The target is the crossover junction endodeoxyribonuclease RuvC from Veillonellaceae.

Target sequence: MRVLGIDPGTGRCGFGVVDKVGTSITPVNYGVIETYKDQSDLERLNIVYEGICELIAAYRPQFMGVETLYFNTNITTGIKVAQARGVILLAGYRQNIPIVPVTPLQVKQQMTGYGRAGKKQVIEMVKRLMGIHKNIDPDDAADALAIGLTAAYHVEHRQLYGGMK

Starting minibinder: MRHPVILAVNGVGPRADELPLQVQILRLSDPGPDEAKYVIRARLDGGRVYRELARMPPDADLADADAERRRLFRTPVLREAYDALLAA

Backbone model:
């Protein structure tokens, strides 16, 4: 199973491509889509949309894991992230990639067994589980790898128990 | 900012040949019709200085750039880049 994980964000949108076959977890590639403050809001959204389309075309994921939003910060920032997330979901939809929503809590619980885990704890578990010996730079890419892996577990869990309803 | 990077892809190299390099594919925002959309560069892990390893043909896509990046791991280019970056 190949999953494209996406961490929606302002300025940076993290991505991680993960192959999961049984207990084998392989990071394929990871990185970021970058936008800049001197670009218009529509230009920034278009860059995100096209970047997701390029990633889907290159890596051919079976599923796209996208983190849900929690608004506990500045409203203006939350609106911009929600707009970017909408564009990301639209790109997946138009390319016929099933969306697997995951929460920040589910990601932390999956990666560390502790729902209140810090960002550094999640990054260390990503590196350990995926055999990454170098820095993951920027951190947004590590978050996206974690989102992708969490989505893969959710798909496997649904497939295992979906026929037993 | 001219030709900002709009996509940066960090690849995972083969385990057996793990030089302490970050090897990136960069998508450029506004290439001319005869200019590359993708370039491949390296830096030391934790470093800030880059060395360009490859500039893709104008018609290459991300999959082509990723295949070239993987090919470079099988060549002396990464060792040469590593040595050059250490000397700088």
């Amino acid at each position: 199973m190949r999953v494209l994980g996406i961490d929606p964000g302002t300025g940076r949108c993290g991505f991680g491509v993960v192959d999961k076959v049984g207990t084998s977890i392989t990071p394929v590639n990871y990185g970021v889509i970058e936008t800049y403050k001197d670009q218009s809001d529509l230009e920034r959204l278009n860059i995100v949309y096209e970047g997701i389309c390029e990633l889907i075309a290159a890596y051919r994921p079976q599923f796209m894991g996208v983190e849900t939003l929690y608004f506990n910060t500045n409203i203006t920032t939350g609106i911009k992230v929600a707009q970017a997330r909408g564009v990301i979901l639209l790109a997946g939809y138009r390319q016929n990639i099933p969306i697997v929503p995951v929460t920040p809590l589910q990601v932390k619980q999956q990666m560390t067994g502790y729902g209140r885990a810090g960002k550094k704890q999640v990054i260390e578990m990503v590196k350990r589980l995926m055999g990454i010996h170098k820095n993951i730079d920027p951190d947004d890419a590590a978050d996206a790898l974690a989102i992708g892996l969490t989505a893969a577990y959710h798909v496997e869990h649904r497939q295992l128990y979906g026929g037993m309803k | 900012m001219r030709h900002p990077v709009i996509l940066a892809v960090n690849g995972v190299g083969p385990r057996a040949d793990e030089l302490p390099l970050q090897v990136q594919i960069l998508r450029l925002s506004d290439p001319g019709p005869d200019e590359a959309k993708y370039v491949i560069r390296a830096r030391l892990d934790g470093g800030r200085v880059y060395r360009e390893l490859a500039r893709m043909p104008p018609d290459a896509d991300l999959a082509d750039a990723d295949a070239e990046r993987r090919r470079l791991f099988r060549t002396p280019v990464l060792r040469e880049a590593y040595d050059a970056l250490l000397a700088a």

Every structure here is a prediction, and so is every verdict on whether a mutation strengthened binding, weakened it or left it alone.

## Trial 1: Y38K/A63I

In the starting design, the first incumbent, binder Y38 reached from the third strand to hydrogen bond with target E54, while A63, in the second helix, rested against target A58. The double mutant ranked far worse. It could not be placed reliably on the target, leaving no new contacts to read. Lysine might seem a natural partner for glutamate, but it lacks tyrosine's rigid ring, and isoleucine may have been too bulky for alanine's spot.

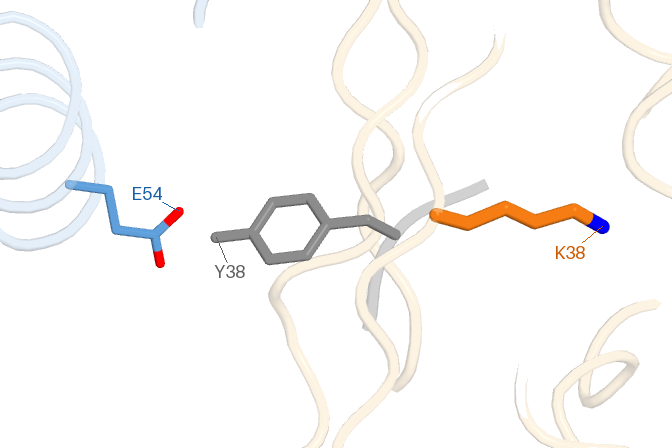
Y38K near target E54, overlaid on the incumbent's pose, with the old side chain gray, the new one orange and target residues blue. The close-ups each come from a single predicted structure, whose polar contacts are dashed; the description keeps to bonds found in a majority of the models.

## Trial 2: D45R/A63L

Binder D45, in a loop, lay against target K134 and N135 and hydrogen bonded to N135 twice. A63 touched target A58. This pair also ranked far worse. L63 reached target A58 and Y59, but R45 only grazed N135 and D137, and binder V12, L19 and Q22 lost contacts too. A long, positive side chain probably suited this lysine-bearing target loop less well than a short acid.

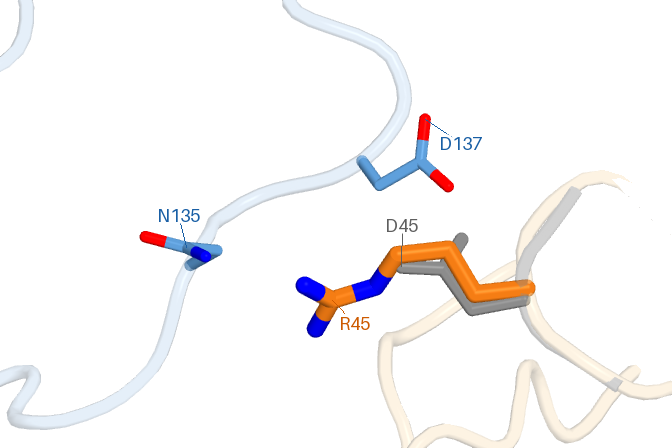
D45R beside target N135 and D137, with the old binder overlaid on the new pose.

## Trial 3: L21F/R70H

On the binder's second strand, L21 made a backbone hydrogen bond to target K134. R70, in the second helix, only brushed target V28. The variant ranked worse. F21 kept the backbone bond, H70 found no lasting partner, and binder D45 lost a hydrogen bond to target N135. That indirect loss may have mattered, though neither mutation can be singled out.

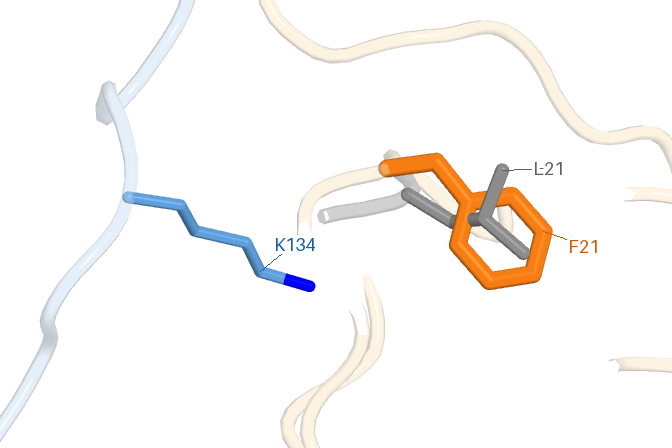
L21F beside target K134.

## Trial 4: A8I/R69N

A8, in the binder's first strand, paired backbone to backbone with target V32, and R69, in the second helix, hydrogen bonded to target N29. The result ranked far worse, with no dependable model of the complex. Without contacts to inspect, this trial alone could not show which mutation was responsible.

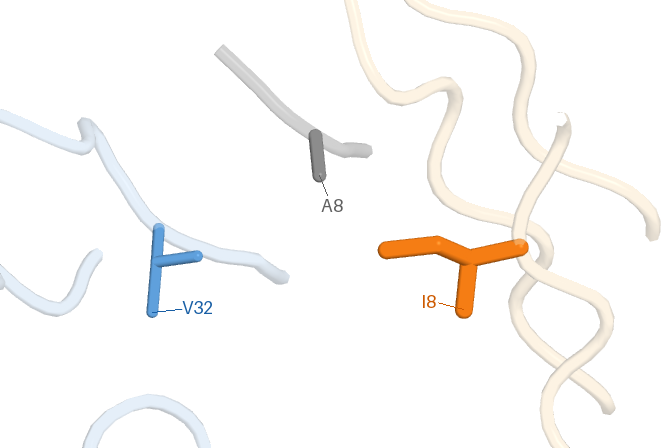
A8I next to target V32, overlaid on the incumbent's pose.

## Trial 5: I6T/L21V

Binder I6, in the first strand, paired with the backbone of target E34 and leaned on I47. L21 supplied its backbone bond to target K134. The ranking was essentially unchanged, and the incumbent stayed. T6 and V21 preserved all of these contacts. Backbone bonds need no particular side chain, and threonine and valine are both β-branched residues comfortable in strands, which likely explains the tolerance.

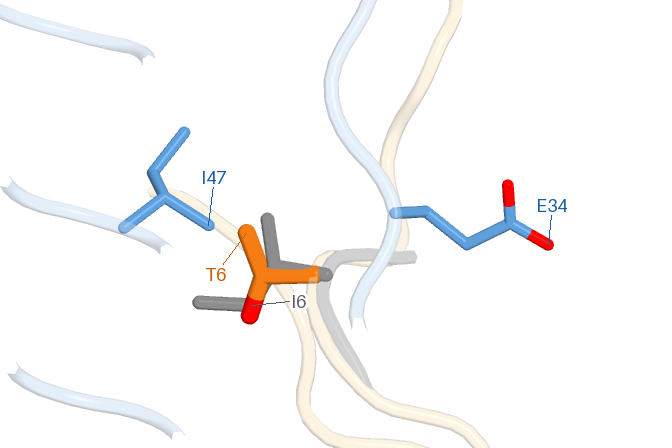
I6T with target E34 and I47.

## Trial 6: V5L/D66Y

V5, just ahead of the binder's first strand, made a backbone hydrogen bond to target Y36. D66, in the second helix, hydrogen bonded to target N29 and sat against Y59. Together the mutations ranked far worse, and the binding mode became too uncertain to interpret. A large ring in place of the compact aspartate could have crowded that site, but V5L may have contributed.

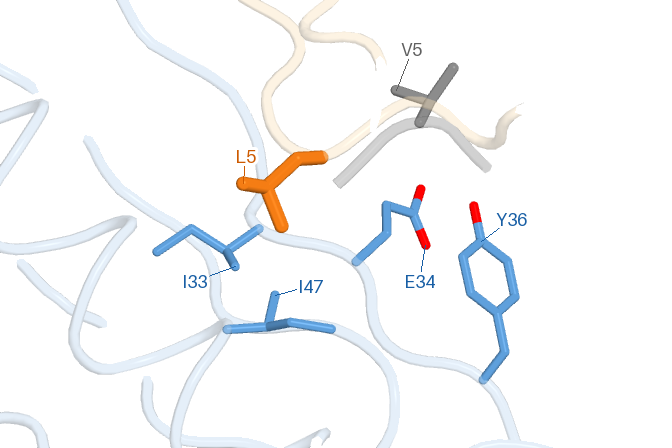
V5L among target I33, E34, Y36 and I47, overlaid on the incumbent's pose.

## Trial 7: I6F/R27Y

Binder I6 contacted target E34 and I47, while R27, on the second strand, formed a salt bridge with target E54. This combination ranked worse. F6 kept the old contacts and added target I33, but Y27 hardly reached E54, and binder L19 lost its backbone bond to target K134. The missing salt bridge is the likeliest cost, since neutral tyrosine cannot supply arginine's charge.

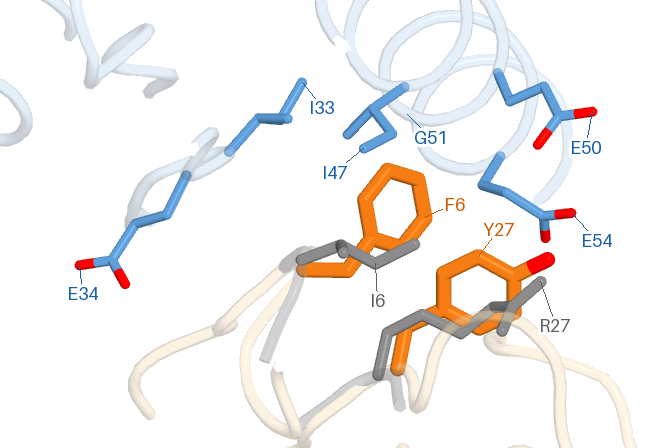
I6F and R27Y with target I33, E34, I47, E50, G51 and E54.

## Trial 8: Y38N/D45T

Binder Y38 hydrogen bonded to target E54, and D45 engaged target K134 and N135. Replacing both gave a design that ranked far worse and had no credible placement on the target. The new residues were still polar, but asparagine has much less reach than tyrosine and threonine lacks aspartate's charge. Two separate anchors may have weakened at once.

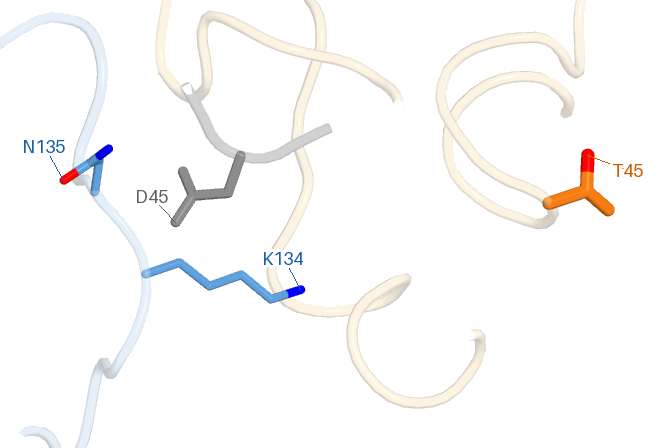
D45T near target K134 and N135, overlaid on the incumbent's pose.

## Trial 9: L7F/N10Y

In the binder's first strand, L7 nestled against target F15 and L55. N10 paired with and lay against target Y30, and hydrogen bonded to the backbone of D137. The two aromatics ranked worse. F7 contacted target I33, G51 and E54 instead, while Y10 kept Y30 and gained G31 and P138 but lost the D137 bond. Binder Q22 switched from target N135 to D137, and D45 lost both hydrogen bonds to N135. The rings seem to have bought new contacts at the expense of better-fitting ones.

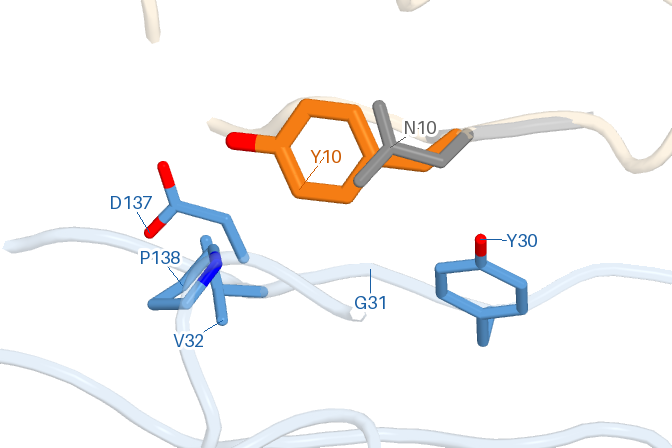
N10Y with target Y30, G31, V32, D137 and P138.

## Trial 10: Q22N/R70F

Q22, on the binder's second strand, hydrogen bonded to the backbone of target N135, and R70 lightly touched target V28. The mutant ranked worse than the incumbent. N22 only skimmed target K134 and N135, F70 made no persistent contact, and binder D45 loosened its hold on N135. Asparagine carries glutamine's amide on a chain one carbon shorter, which was probably too short here.

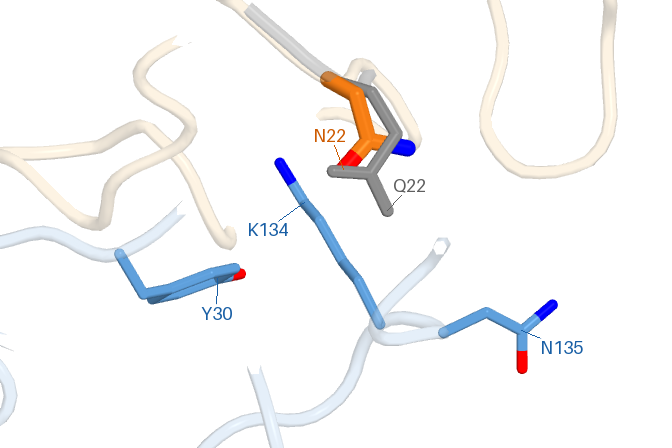
Q22N near target Y30, K134 and N135.

## Trial 11: L21K/Q22T

These binder neighbors held the same target loop, L21 through a backbone bond to K134 and Q22 through a bond to the backbone of N135. Changing them together ranked far worse. K21 touched target K134 without the hydrogen bond, T22 lost steady contact, and binder L19 and D45 gave up their bonds to the loop. Threonine's short reach and the meeting of two lysines could both have helped unravel this network.

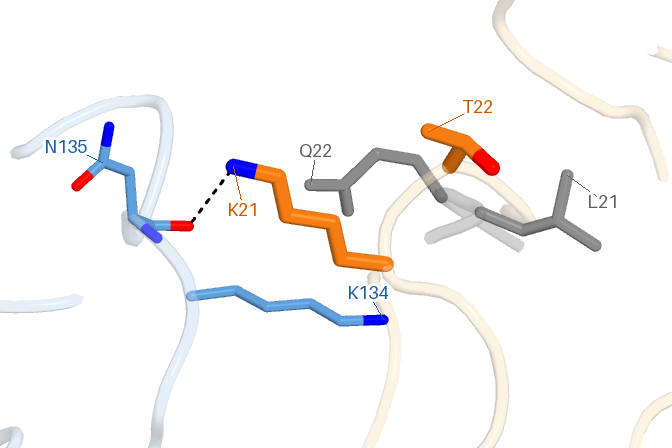
L21K and Q22T by target K134 and N135, with the old binder overlaid on the new pose.

## Trial 12: M1W/V5N

At the binder's N-terminus, M1 grazed target D38 and V5 made its backbone bond to target Y36. The pair ranked worse. W1 found no stable contact, N5 lay against target I47 without the Y36 bond, and binder L62 slipped off target L55. Asparagine permits more backbone conformations than valine, so it may have loosened the approach to the first strand.

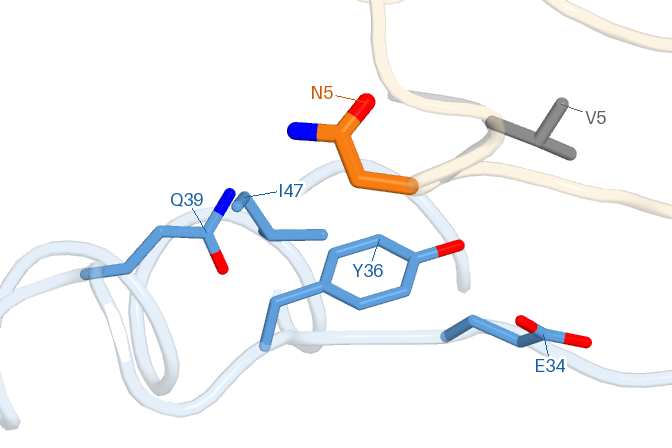
V5N with target E34, Y36, Q39 and I47.

## Trial 13: L7V/R15M

Binder L7 touched target F15 and L55, whereas R15, in the first helix, had no regular partner. This design ranked worse as well. V7 retained target F15 but lost L55, M15 stayed uninvolved, and binder R69 lost its bond to target N29. Valine was probably too short to span the hydrophobic patch, although an indirect effect of R15M cannot be excluded.

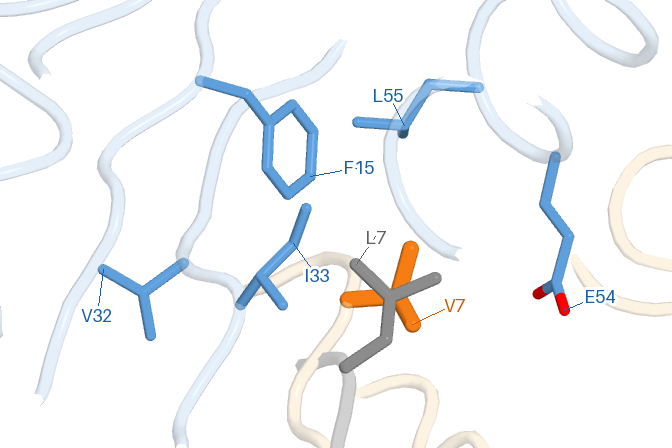
L7V among target F15, V32, I33, E54 and L55.

## Trial 14: L62R/D66E

In the binder's second helix, L62 covered target L55 and A58, and D66 contacted target N29 and Y59. The variant ranked far worse. R62 formed a salt bridge with target E54 but left L55, and E66 hydrogen bonded to Y59 instead of N29. Binder A63 also lost target A58, and L19 and D45 each lost a bond to the target loop. The longer side chains may have unseated the helix, a cost the new salt bridge did not appear to repay.

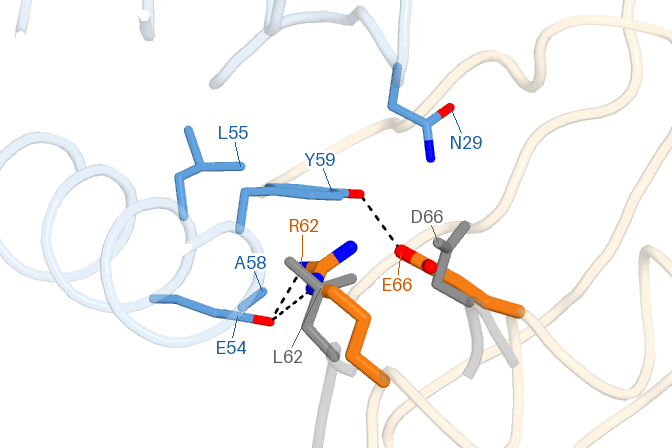
L62R and D66E with target N29, E54, L55, A58 and Y59.

## Trial 15: V5P/A8I

Binder V5 and A8 both bonded through their backbones, to target Y36 and V32 respectively. This pair ranked better and became the incumbent. Both bonds survived and I8 added side-chain packing against V32, although binder L19 lost its bond to target K134. Proline may have stiffened the entry to the strand, while isoleucine favors strands and offers more hydrophobic surface than alanine. Neither was tested alone, but A8I was evidently acceptable here, which points to R69N or the particular pairing as the trouble in trial 4.

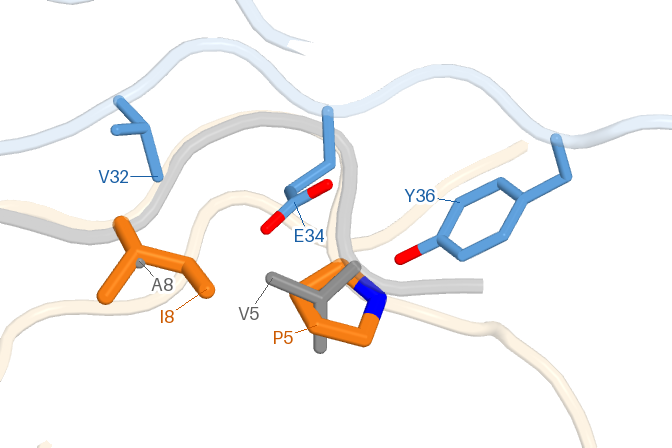
V5P and A8I with target V32, E34 and Y36.

## Trial 16: N10M/Y38H

With V5P/A8I carried forward, binder N10 still paired with target Y30 and bonded to the backbone of D137, and Y38 still bonded to target E54. The new mutant ranked far worse, and no trustworthy complex emerged. Methionine lacks asparagine's amide, and histidine may have fallen short of E54. All three replacements of Y38 had now fared this way, suggesting that tyrosine mattered, though each came with another mutation.

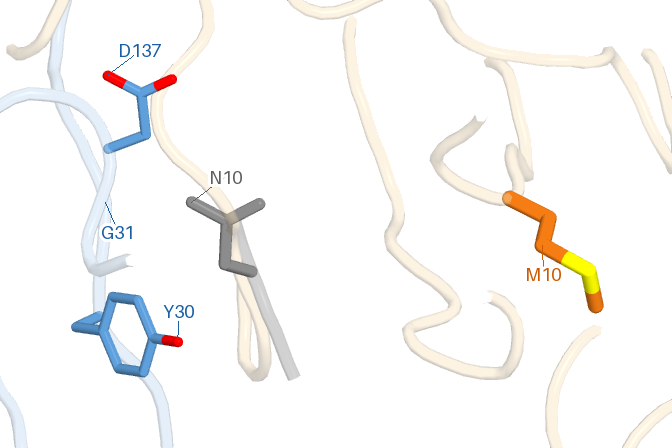
N10M near target Y30, G31 and D137, overlaid on the incumbent's pose.

## Trial 17: P20Q/R69M

P20, in a binder loop, had no consistent target contact, while R69 hydrogen bonded to target N29. The design ranked better and took over as incumbent. Q20 hydrogen bonded to the backbone of target H133, and M69 only brushed N29. Elsewhere, binder D17 gained a salt bridge with target K134, N10 another bond to target Y30, and V12 a contact with target V28.

Glutamine's amide and freer backbone may have improved the fit to the target loop, though the credit cannot be divided. R69's hydrogen bond proved dispensable, so its loss alone hardly explains trial 4. Methionine's greater comfort in helices, compared with asparagine, might account for the difference.

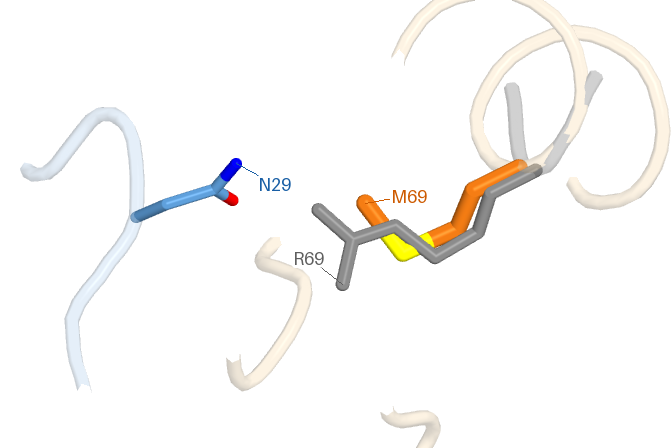
R69M beside target N29.

## Trial 18: L7M/A63G

In the incumbent, now carrying V5P/A8I/P20Q/R69M, L7 touched target F15, I33 and L55, and A63 touched target A58. The variant ranked about level, so it was not adopted. M7 kept all three partners and added target E54, while G63 almost lost A58. Binder L62 gained target Y59, and R70 lost a bond to target N29. Flexible methionine apparently spanned the patch as leucine did, although small gains and losses may have canceled out.

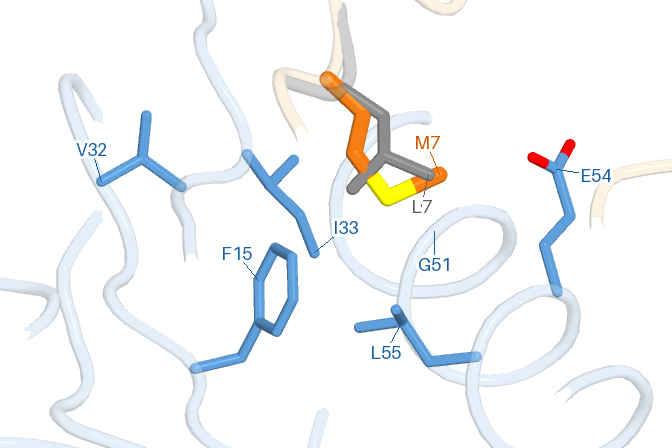
L7M among target F15, V32, I33, G51, E54 and L55.

## What the predictions favor

The best design overall came from trial 17. It carried V5P/A8I/P20Q/R69M and ranked better than the start, with a confidently predicted interface.

Final sequence: MRHPPILIVNGVGPRADELQLQVQILRLSDPGPDEAKYVIRARLDGGRVYRELARMPPDADLADADAEMRRLFRTPVLREAYDALLAA

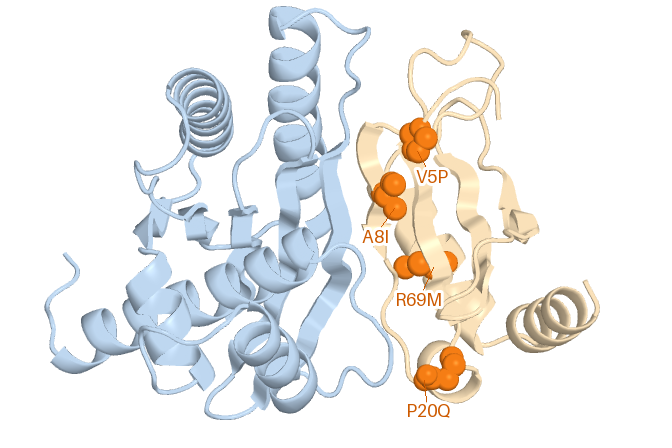
The final complex, with the target pale blue, the binder pale orange and side chains that differ from the start as orange spheres.

The predictions favor a binder strand paired with the target's Y30, V32 and E34 through positions 10, 8 and 6. The best design entered that strand with proline at 5, laid isoleucine at 8 against target V32, and kept asparagine at 10. Position 6 accepted isoleucine or threonine. Position 7 suited leucine or methionine, which reached both target F15 and L55, while variants with valine or phenylalanine ranked lower.

On the target's helical surface, the models favor binder R27 and Y38 as partners for E54, leucine at 62 over L55 and A58, a small residue at 63, and aspartate at 66 between N29 and Y59. Position 69 could do without its hydrogen bond, and in the final model binder R70 also engaged target N29.

The target loop from H133 to D137 appears to want polar partners of the proper length and charge: binder D17 for K134, Q20 for H133, Q22 and D45 for N135, and R43 for D137, supported by the backbone of position 21.

Since mutations came in pairs, these preferences remain inferences. They argue against shortening the polar side chains at binder positions 22 and 38, adding bulk at 63 or 66, putting positive charge at 21, 45 or 62, and trading established contacts for the extra surface of an aromatic ring.